Changing an antibody against a Lactuca protein

The target is a bifunctional inhibitor/plant lipid transfer protein/seed storage helical domain-containing protein from Lactuca, possibly just one domain of it.

Target sequence: MNVPYVYGIAMILFGTLLLVKTQGGITSLYCDIEKLIPCLQYGDPAVRPPSRDSECCINIREQEPCLCMFWRDPEFQEEFDTPGALRVARFCRITLPNAAICG

Starting antibody Fv, numbered sequentially along each chain: VH: QVQLVQSGSELKKPGASVKVSCKASGYTPRVQFYNWVRQAPGQGLEWMGWIVTGFDASTYAQGFTGRFVFSLDTSVSTAYLQISSLKAEDTAVYYCARIRRDDDSGSFLLLGMAVWGQGTTVTVSS VL: DIQMTQSPSTLSASVGDRVTITCRASQSVKSKVAWYQQKPGKAPKLLIYKASTLQSGVPSRFSGSGSGTEFTLTISSLQPDDFATYYCQQYYYFRATFGQGTKLEIK

Backbone model:
């Protein structure tokens, strides 16, 4: 049994969808707060809201399963309760983390 | 060990354009914020905004959303500031600065500007 | 944008003095404040980030404190090399604003 194959199976069994590199293919679901960087520009109310095909919307939709993990970090928690975050959530059609959902 | 080397001083007439370069020597992380900072003669520091590598994203401070354009050429590790339709009030020293980063570990939360270019003086006079 | 107001604008002091520079934010910026030193004709130099963390290579006589809206930079025993202009900077929500600067002059 190859080591990459064993790791792939072990990651699935713990209820966290984490796709790891295996022999013959590379696919990874990876929680990465830096993927949200394109959304930072929309904190300015003078900036037009993000389109659904923008890098911001594409990336935050990909990261949506990770948002509670980010929210639990004190460094990021307040970022999810701002007018800019509400705009991004509305126009990208994602659900923002909050205490009711993640707490 | 990382240095930012900016292009030389520029003397321009009103209505012209200028493009200031900021070349990084040494390691550049895949994700790095390049800030632009203006300092008019005898005045304080004024943040103009940032552009980031690895994503299609930038932010301009209020007052810098028109004639000022940030761009990147990652193949030569260089950030650019272009100013069009130059005015006498654009006379200033322009700095580029990179945020503090030790590695790719999410340290972008630390937007302290640890590495600065030497500054480029742009003088606009008729 | 969040405004940063420094005080005093000019500070006269002698070598060996303890000096304190204050910066007030127009709204809470938590601990997202940096401090810079700038000498004439030179680029600014980062001293402090996260309100109180000393940047590598900065002498330990420099310290920062504060959170929310009130921040201080302290030089515990002023040295000749410390006569410069000092700037605070907030970076809350990944947008930045500098204070207007404090010129520290030899008395």
């Amino acid at each position: 049994m190859n080591v990459p194959y064993v790791y792939g199976i072990a990651m699935i069994l713990f209820g966290t969808l984490l796709l790891v590199k295996t022999q013959g293919g590379i696919t990874s679901l990876y929680c990465d707060i830096e993927k949200l960087i394109p959304c930072l520009q929309y904190g300015d109310p003078a900036v037009r809201p993000p389109s659904r095909d923008s890098e911001c919307c594409i990336n935050i939709r990909e990261q949506e399963p990770c948002l509670c993990m980010f929210w639990r970090d004190p460094e990021f928690q307040e970022e999810f309760d701002t007018p800019g975050a509400l705009r991004v959530a509305r126009f990208c059609r994602i659900t923002l983390p909050n205490a009711a959902i993640c707490g | 060990q990382v240095q930012l080397v900016q292009s030389g001083s520029e003397l321009k007439k009103p209505g012209a354009s200028v493009k200031v370069s900021c070349k990084a020597s040494g390691y550049t992380p895949r994700v790095q914020f390049y800030n632009w900072v203006r300092q008019a003669p005898g005045q304080g520091l004024e943040w103009m905004g940032w552009i980031v590598t690895g994503f299609d994203a930038s932010t301009y401070a209020q007052g810098f959303t028109g004639r000022f354009v940030f761009s990147l050429d990652t193949s030569v590790s260089t950030a650019y500031l272009q100013i069009s339709s130059l005015k006498a009030e654009d006379t200033a020293v322009y700095y580029c600065a990179r945020i503090r980063r030790d590695d790719d570990s999410g340290s972008f939360l630390l937007l302290g500007m640890a590495v600065w270019g030497q500054g480029t003086t742009v003088t606009v006079s008729s | 944008d969040i405004q940063m107001t420094q005080s005093p604008s000019t500070l006269s002091a002698s070598v060996g003095d303890r000096v304190t520079i204050t910066c007030r934010a127009s709204q809470s910026v938590k601990s997202k404040v940096a401090w810079y030193q700038q000498k004439p004709g030179k680029a600014p130099k980062l001293l402090i980030y996260k309100a109180s963390t000393l940047q590598s290579g900065v002498p330990s006589r420099f310290s920062g404190s504060g959170s929310g809206t009130e921040f201080t930079l302290t030089i515990s025993s002023l040295q000749p090399d410390d006569f410069a202009t000092y700037y605070c900077q907030q970076y809350y929500y990944f947008r930045a604003t500098f204070g207007q600067g404090t010129k520290l002059e030899i008395k």

Every structure and outcome here is a computed prediction, not a laboratory measurement.

Tighter or looser binding after VH F55Y, VH G106N and VL K30R? Much looser, by prediction. In the starting design, VH F55 in CDR-H2 rests against target E34, K35, I37, P38 and E55, VH G106 grazes E34, and VL K30 forms a salt bridge with target E78. The variant has no dependable modelled pose, so the three changes cannot be judged separately.

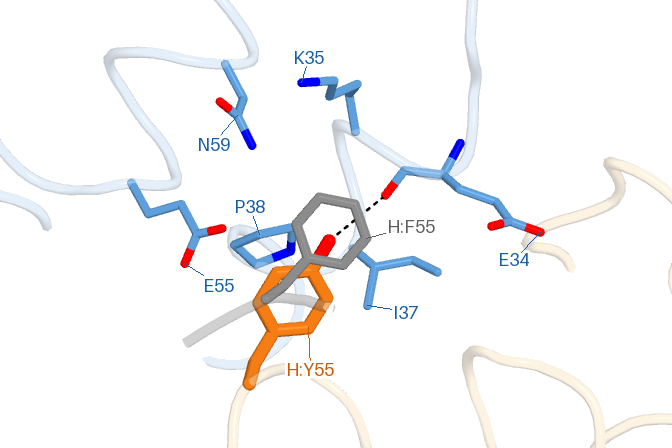
VH F55Y near target E34, K35, I37 and P38, with the old side chain gray, the new one orange and target residues blue. Here and below, any dashes link polar atoms that lie close in one sampled model; the description keeps to bonds found in a majority of the models.

Would you expect VH F55N to help this binder engage the target? No, it is predicted to hinder engagement severely. The antibody can no longer be placed with confidence. A small polar amide probably cannot replace the broad ring that covers target I37, P38 and their neighbors.

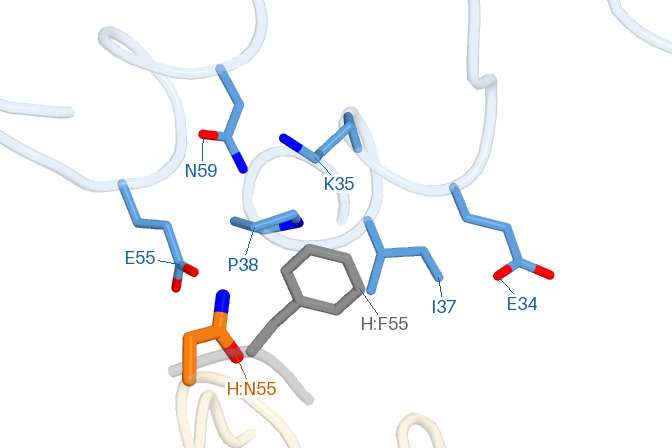
VH F55N, laid onto the earlier pose, near target E34, K35, I37 and P38.

Is pairing VL S31K with VL Y93G harmful or helpful to the complex? Very harmful, in the prediction. VL S31 has no lasting target contact, while VL Y93 in CDR-L3 lies against target T82. The pair adds a charge and removes a ring, but the resulting pose is too uncertain to show which matters.

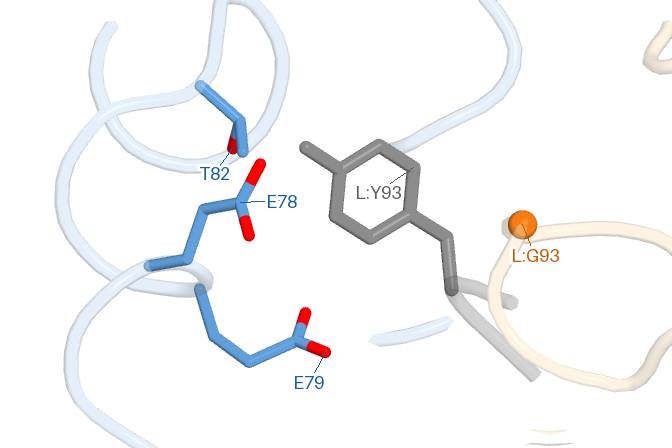
VL Y93G, laid onto the earlier pose, near target E78, E79 and T82.

Is the VL Y92V variant worth pursuing for binding? Yes, it is predicted to bind better, and it becomes the working design. Neither tyrosine nor valine at this CDR-L3 position touches the target consistently. Elsewhere, the backbone of VH S58 gains a hydrogen bond to target Q41. The smaller side chain may let the antibody settle differently, though the contacts do not show how.

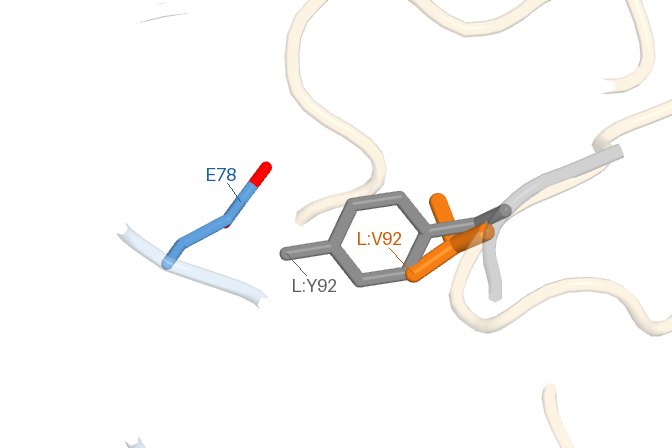
VL Y92V near target E78.

Tighter or looser binding after VH F55T? Far looser, as modelled. With threonine replacing the ring that spans target E34, K35, I37 and P38, no reliable pose emerges. As with asparagine, a short polar side chain seems a poor match for this largely nonpolar patch.

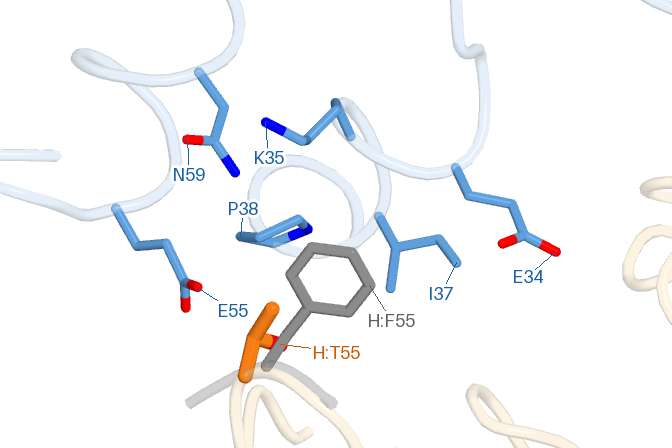
VH F55T, laid onto the earlier pose, near target E34, K35, I37 and P38.

Would you expect VH F55V to help engagement? No, the prediction is that it hinders. Valine keeps contact with target I37 and P38 but no longer reaches E34, K35 or E55, and the bond from VH S58 to target Q41 disappears. Valine is close to threonine in shape yet fares less badly, suggesting that nonpolar character matters here as well as reach.

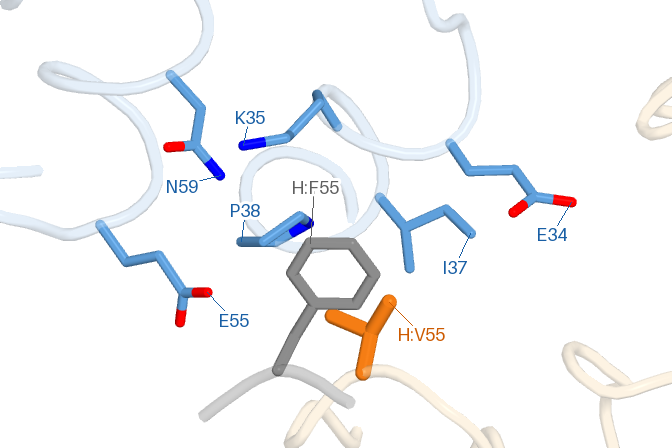
VH F55V near target E34, K35, I37 and P38.

Is combining VH L109S and VL K30Y harmful or helpful to the complex? Helpful, by prediction, and both join the working design. In CDR-H3, serine gives up the leucine's contact with target F76. In CDR-L1, tyrosine still lies against target E78, trading the lysine's salt bridge for a hydrogen bond to the backbone of target D81. VL K32 gains packing against target E79 and a bond to the backbone of E75, while VL Y93 bonds to the backbone of target C39. These gains may outweigh the losses, but neither change can take the credit alone.

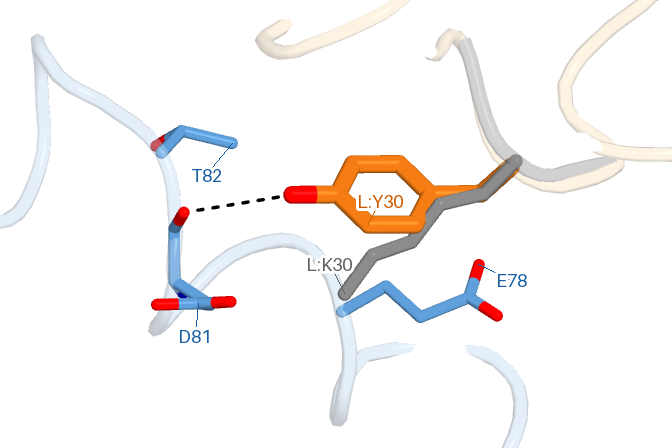
VL K30Y near target E78, D81 and T82, with the old binder laid onto the new pose.

Is the variant with VL Y30T and VL R95F worth pursuing for binding? No, it is expected to bind much worse. Threonine still meets target E78 but loses the bond to D81. Phenylalanine in CDR-L3 still meets target G43 and D44 but, being uncharged, cannot keep the arginine's salt bridge with D44. VL K32 and VL Y93 also lose contacts, so the damage may be spread across the VL side of the interface.

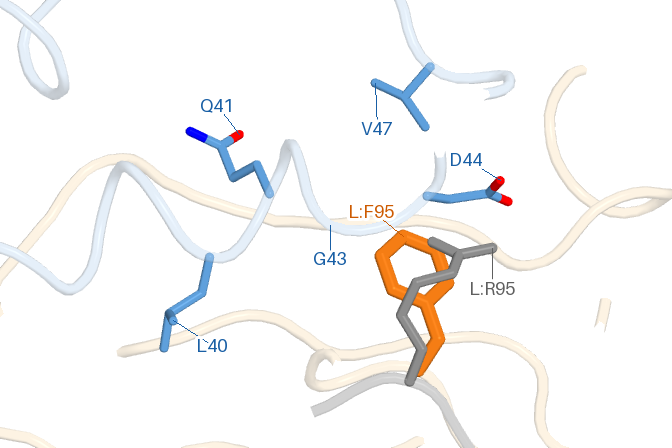
VL R95F near target L40, G43 and D44.

Tighter or looser binding after VH V31L? Looser, according to the prediction. Valine in CDR-H1 sits against target E34, and the longer leucine reaches I37 as well, while VL R95 loses touch with target G43. The contacts offer no clear explanation, but reaching more of the target is evidently no guarantee of improvement.

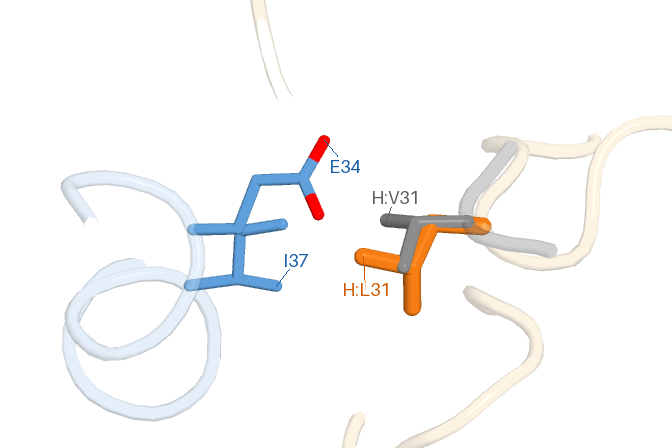
VH V31L near target E34 and I37.

Would you expect VH S58P with VL F94R to help engagement? No, the pair is predicted to hinder it greatly. Proline, which has no backbone NH, loses the serine's backbone bond to target Q41. Arginine stays against target L40, as phenylalanine did, and adds a salt bridge with E79. The pose shifts, creating contacts that include a bridge from VH R30 to target D32, but VH F33 and W50 leave target L40 and VH V52 leaves target I37. The new charge pairs apparently do not repay the lost hydrophobic packing.

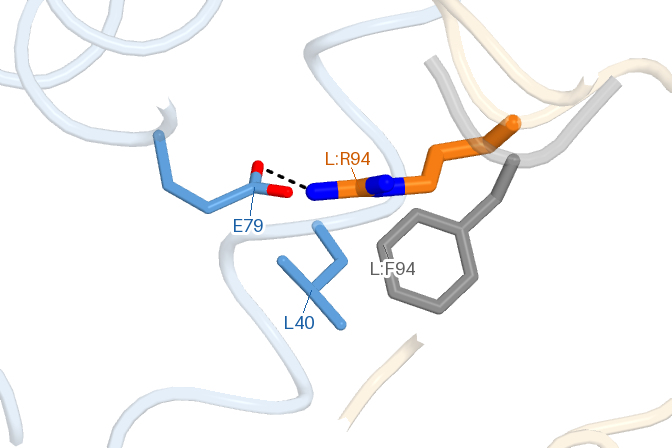
VL F94R near target L40 and E79, with the old binder laid onto the new pose.

Is the combination of VH F55Y, VH M113L and VL Y93G harmful or helpful to the complex? Helpful, as modelled, and all three enter the working design. VH Y55 keeps the ring against target E34, K35, I37 and P38 and adds a hydrogen bond to the backbone of E34. VH position 113 has no lasting target contact before or after. VL G93 sheds the tyrosine's contacts with target C39, L40, G43, G84 and A85 but keeps its backbone bond to E79, which VL F94 now also touches. The bond from VL Y30 to target D81 and the bridge from VL R95 to target D44 are lost.

No single change is isolated. VH F55Y and VL Y93G each appeared earlier in a variant that fared badly, so their partners or the surrounding sequence seem to matter.

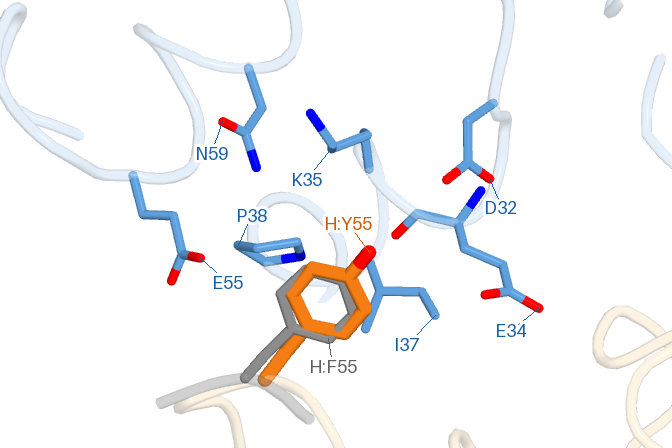
VH F55Y near target E34, K35, I37 and P38.

Is the variant with VH V52L and VL V92I worth pursuing for binding? No, its predicted binding is far worse. Leucine in CDR-H2 meets target I37 just as valine did. Isoleucine presses on target E78 and T82, where valine only brushed E79 and T82. Meanwhile VH F33 comes off target I37, and VH R101 loses its salt bridge with target E34. Added bulk at either site may push neighboring residues out of place.

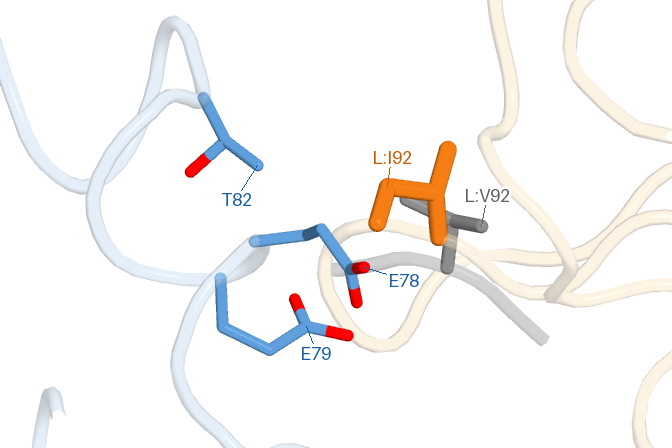
VL V92I near target E78, E79 and T82.

Tighter or looser binding after VL R95Q? Looser, in the prediction. Arginine lies against target D44, whereas the shorter, neutral glutamine only skims G43 and D44. The working design already lacks a salt bridge here, so the cost probably reflects lost packing or a looser attraction between opposite charges.

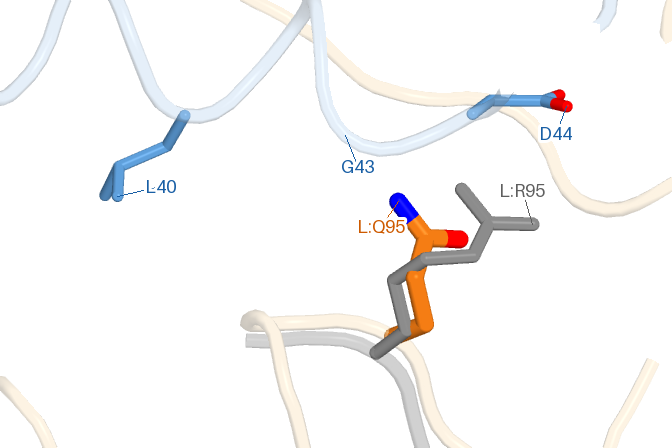
VL R95Q near target L40, G43 and D44.

Would you expect VH Y55R, A57N and S107R to help engagement? No, they are predicted to hinder it badly. The changes remove the ring over target I37 and P38, enlarge an alanine that lightly touches those residues and Q41, and replace a serine that hydrogen-bonds to target E75. No trustworthy pose results, so blame cannot be assigned, but adding positive charge against this acidic surface is not enough.

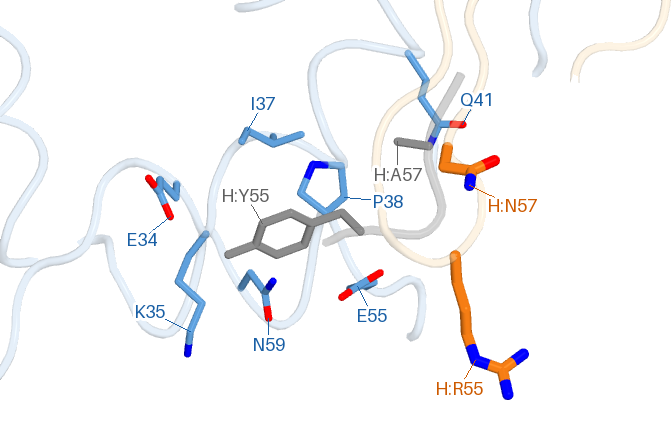
VH Y55R and A57N, laid onto the earlier pose, near target E34, I37, P38 and Q41.

Is VH Y55N harmful or helpful to the complex? Very harmful, by prediction. Asparagine makes only glancing contact with target I37 and P38 and loses the bond to the backbone of E34. VH F33 also leaves target I37, and the bridge from VH R101 to target E34 breaks. The ring appears to steady its neighbors, a job that a polar group alone cannot do.

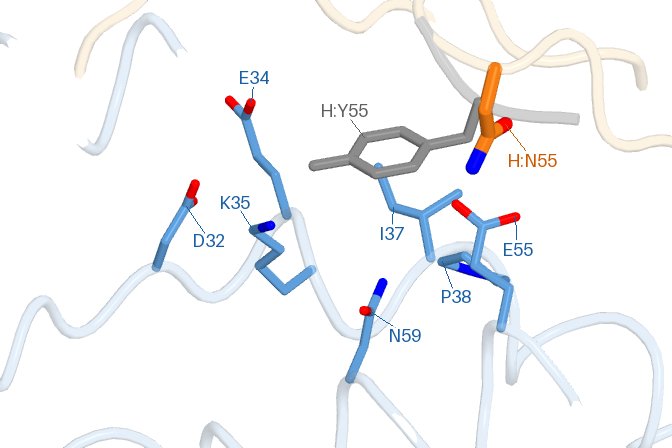
VH Y55N near target E34, K35, I37 and P38.

The best design overall carries VH F55Y, L109S and M113L with VL K30Y, Y92V and Y93G. It has a confidently modelled interface and is predicted to bind far better than the starting antibody.

Final sequence: VH: QVQLVQSGSELKKPGASVKVSCKASGYTPRVQFYNWVRQAPGQGLEWMGWIVTGYDASTYAQGFTGRFVFSLDTSVSTAYLQISSLKAEDTAVYYCARIRRDDDSGSFSLLGLAVWGQGTTVTVSS VL: DIQMTQSPSTLSASVGDRVTITCRASQSVYSKVAWYQQKPGKAPKLLIYKASTLQSGVPSRFSGSGSGTEFTLTISSLQPDDFATYYCQQYVGFRATFGQGTKLEIK

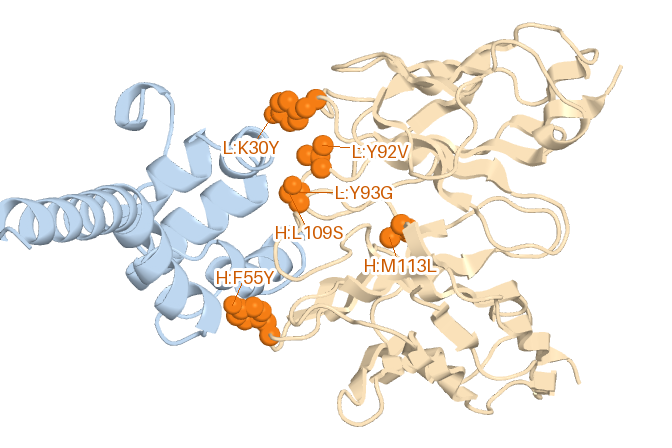
The final complex, with the target pale blue, the binder pale orange and side chains that differ from the start as orange spheres.

What does this target want from a binder? The predictions favor aromatic and other nonpolar side chains over target I33, I37, P38 and L40, supplied by VH F33, W50, V52, Y55 and F108 and by VL F94. The clearest preference is for an aromatic ring at VH 55, where tyrosine can also bond to the target backbone.

Around that core, the best model matches the target's acidic residues with positive or polar partners. VH R30 and R101 pair with E34, VL K32 with E79, and VL K50 with E75, which also accepts hydrogen bonds from VH S107 and S109. Most of these were not tested individually. Arginine is favored at VL 95 beside target D44, while tyrosine suits VL 30 beside target E78. The backbones of VH S58 and VL G93 bond to target Q41 and E79.

The predictions argue against small side chains at VH 55 and against leucine at VH 31. Less certainly, because the changes came in pairs, they discourage enlarging the valines at VH 52 and VL 92, or gaining salt bridges at the expense of packing on target I37 and L40.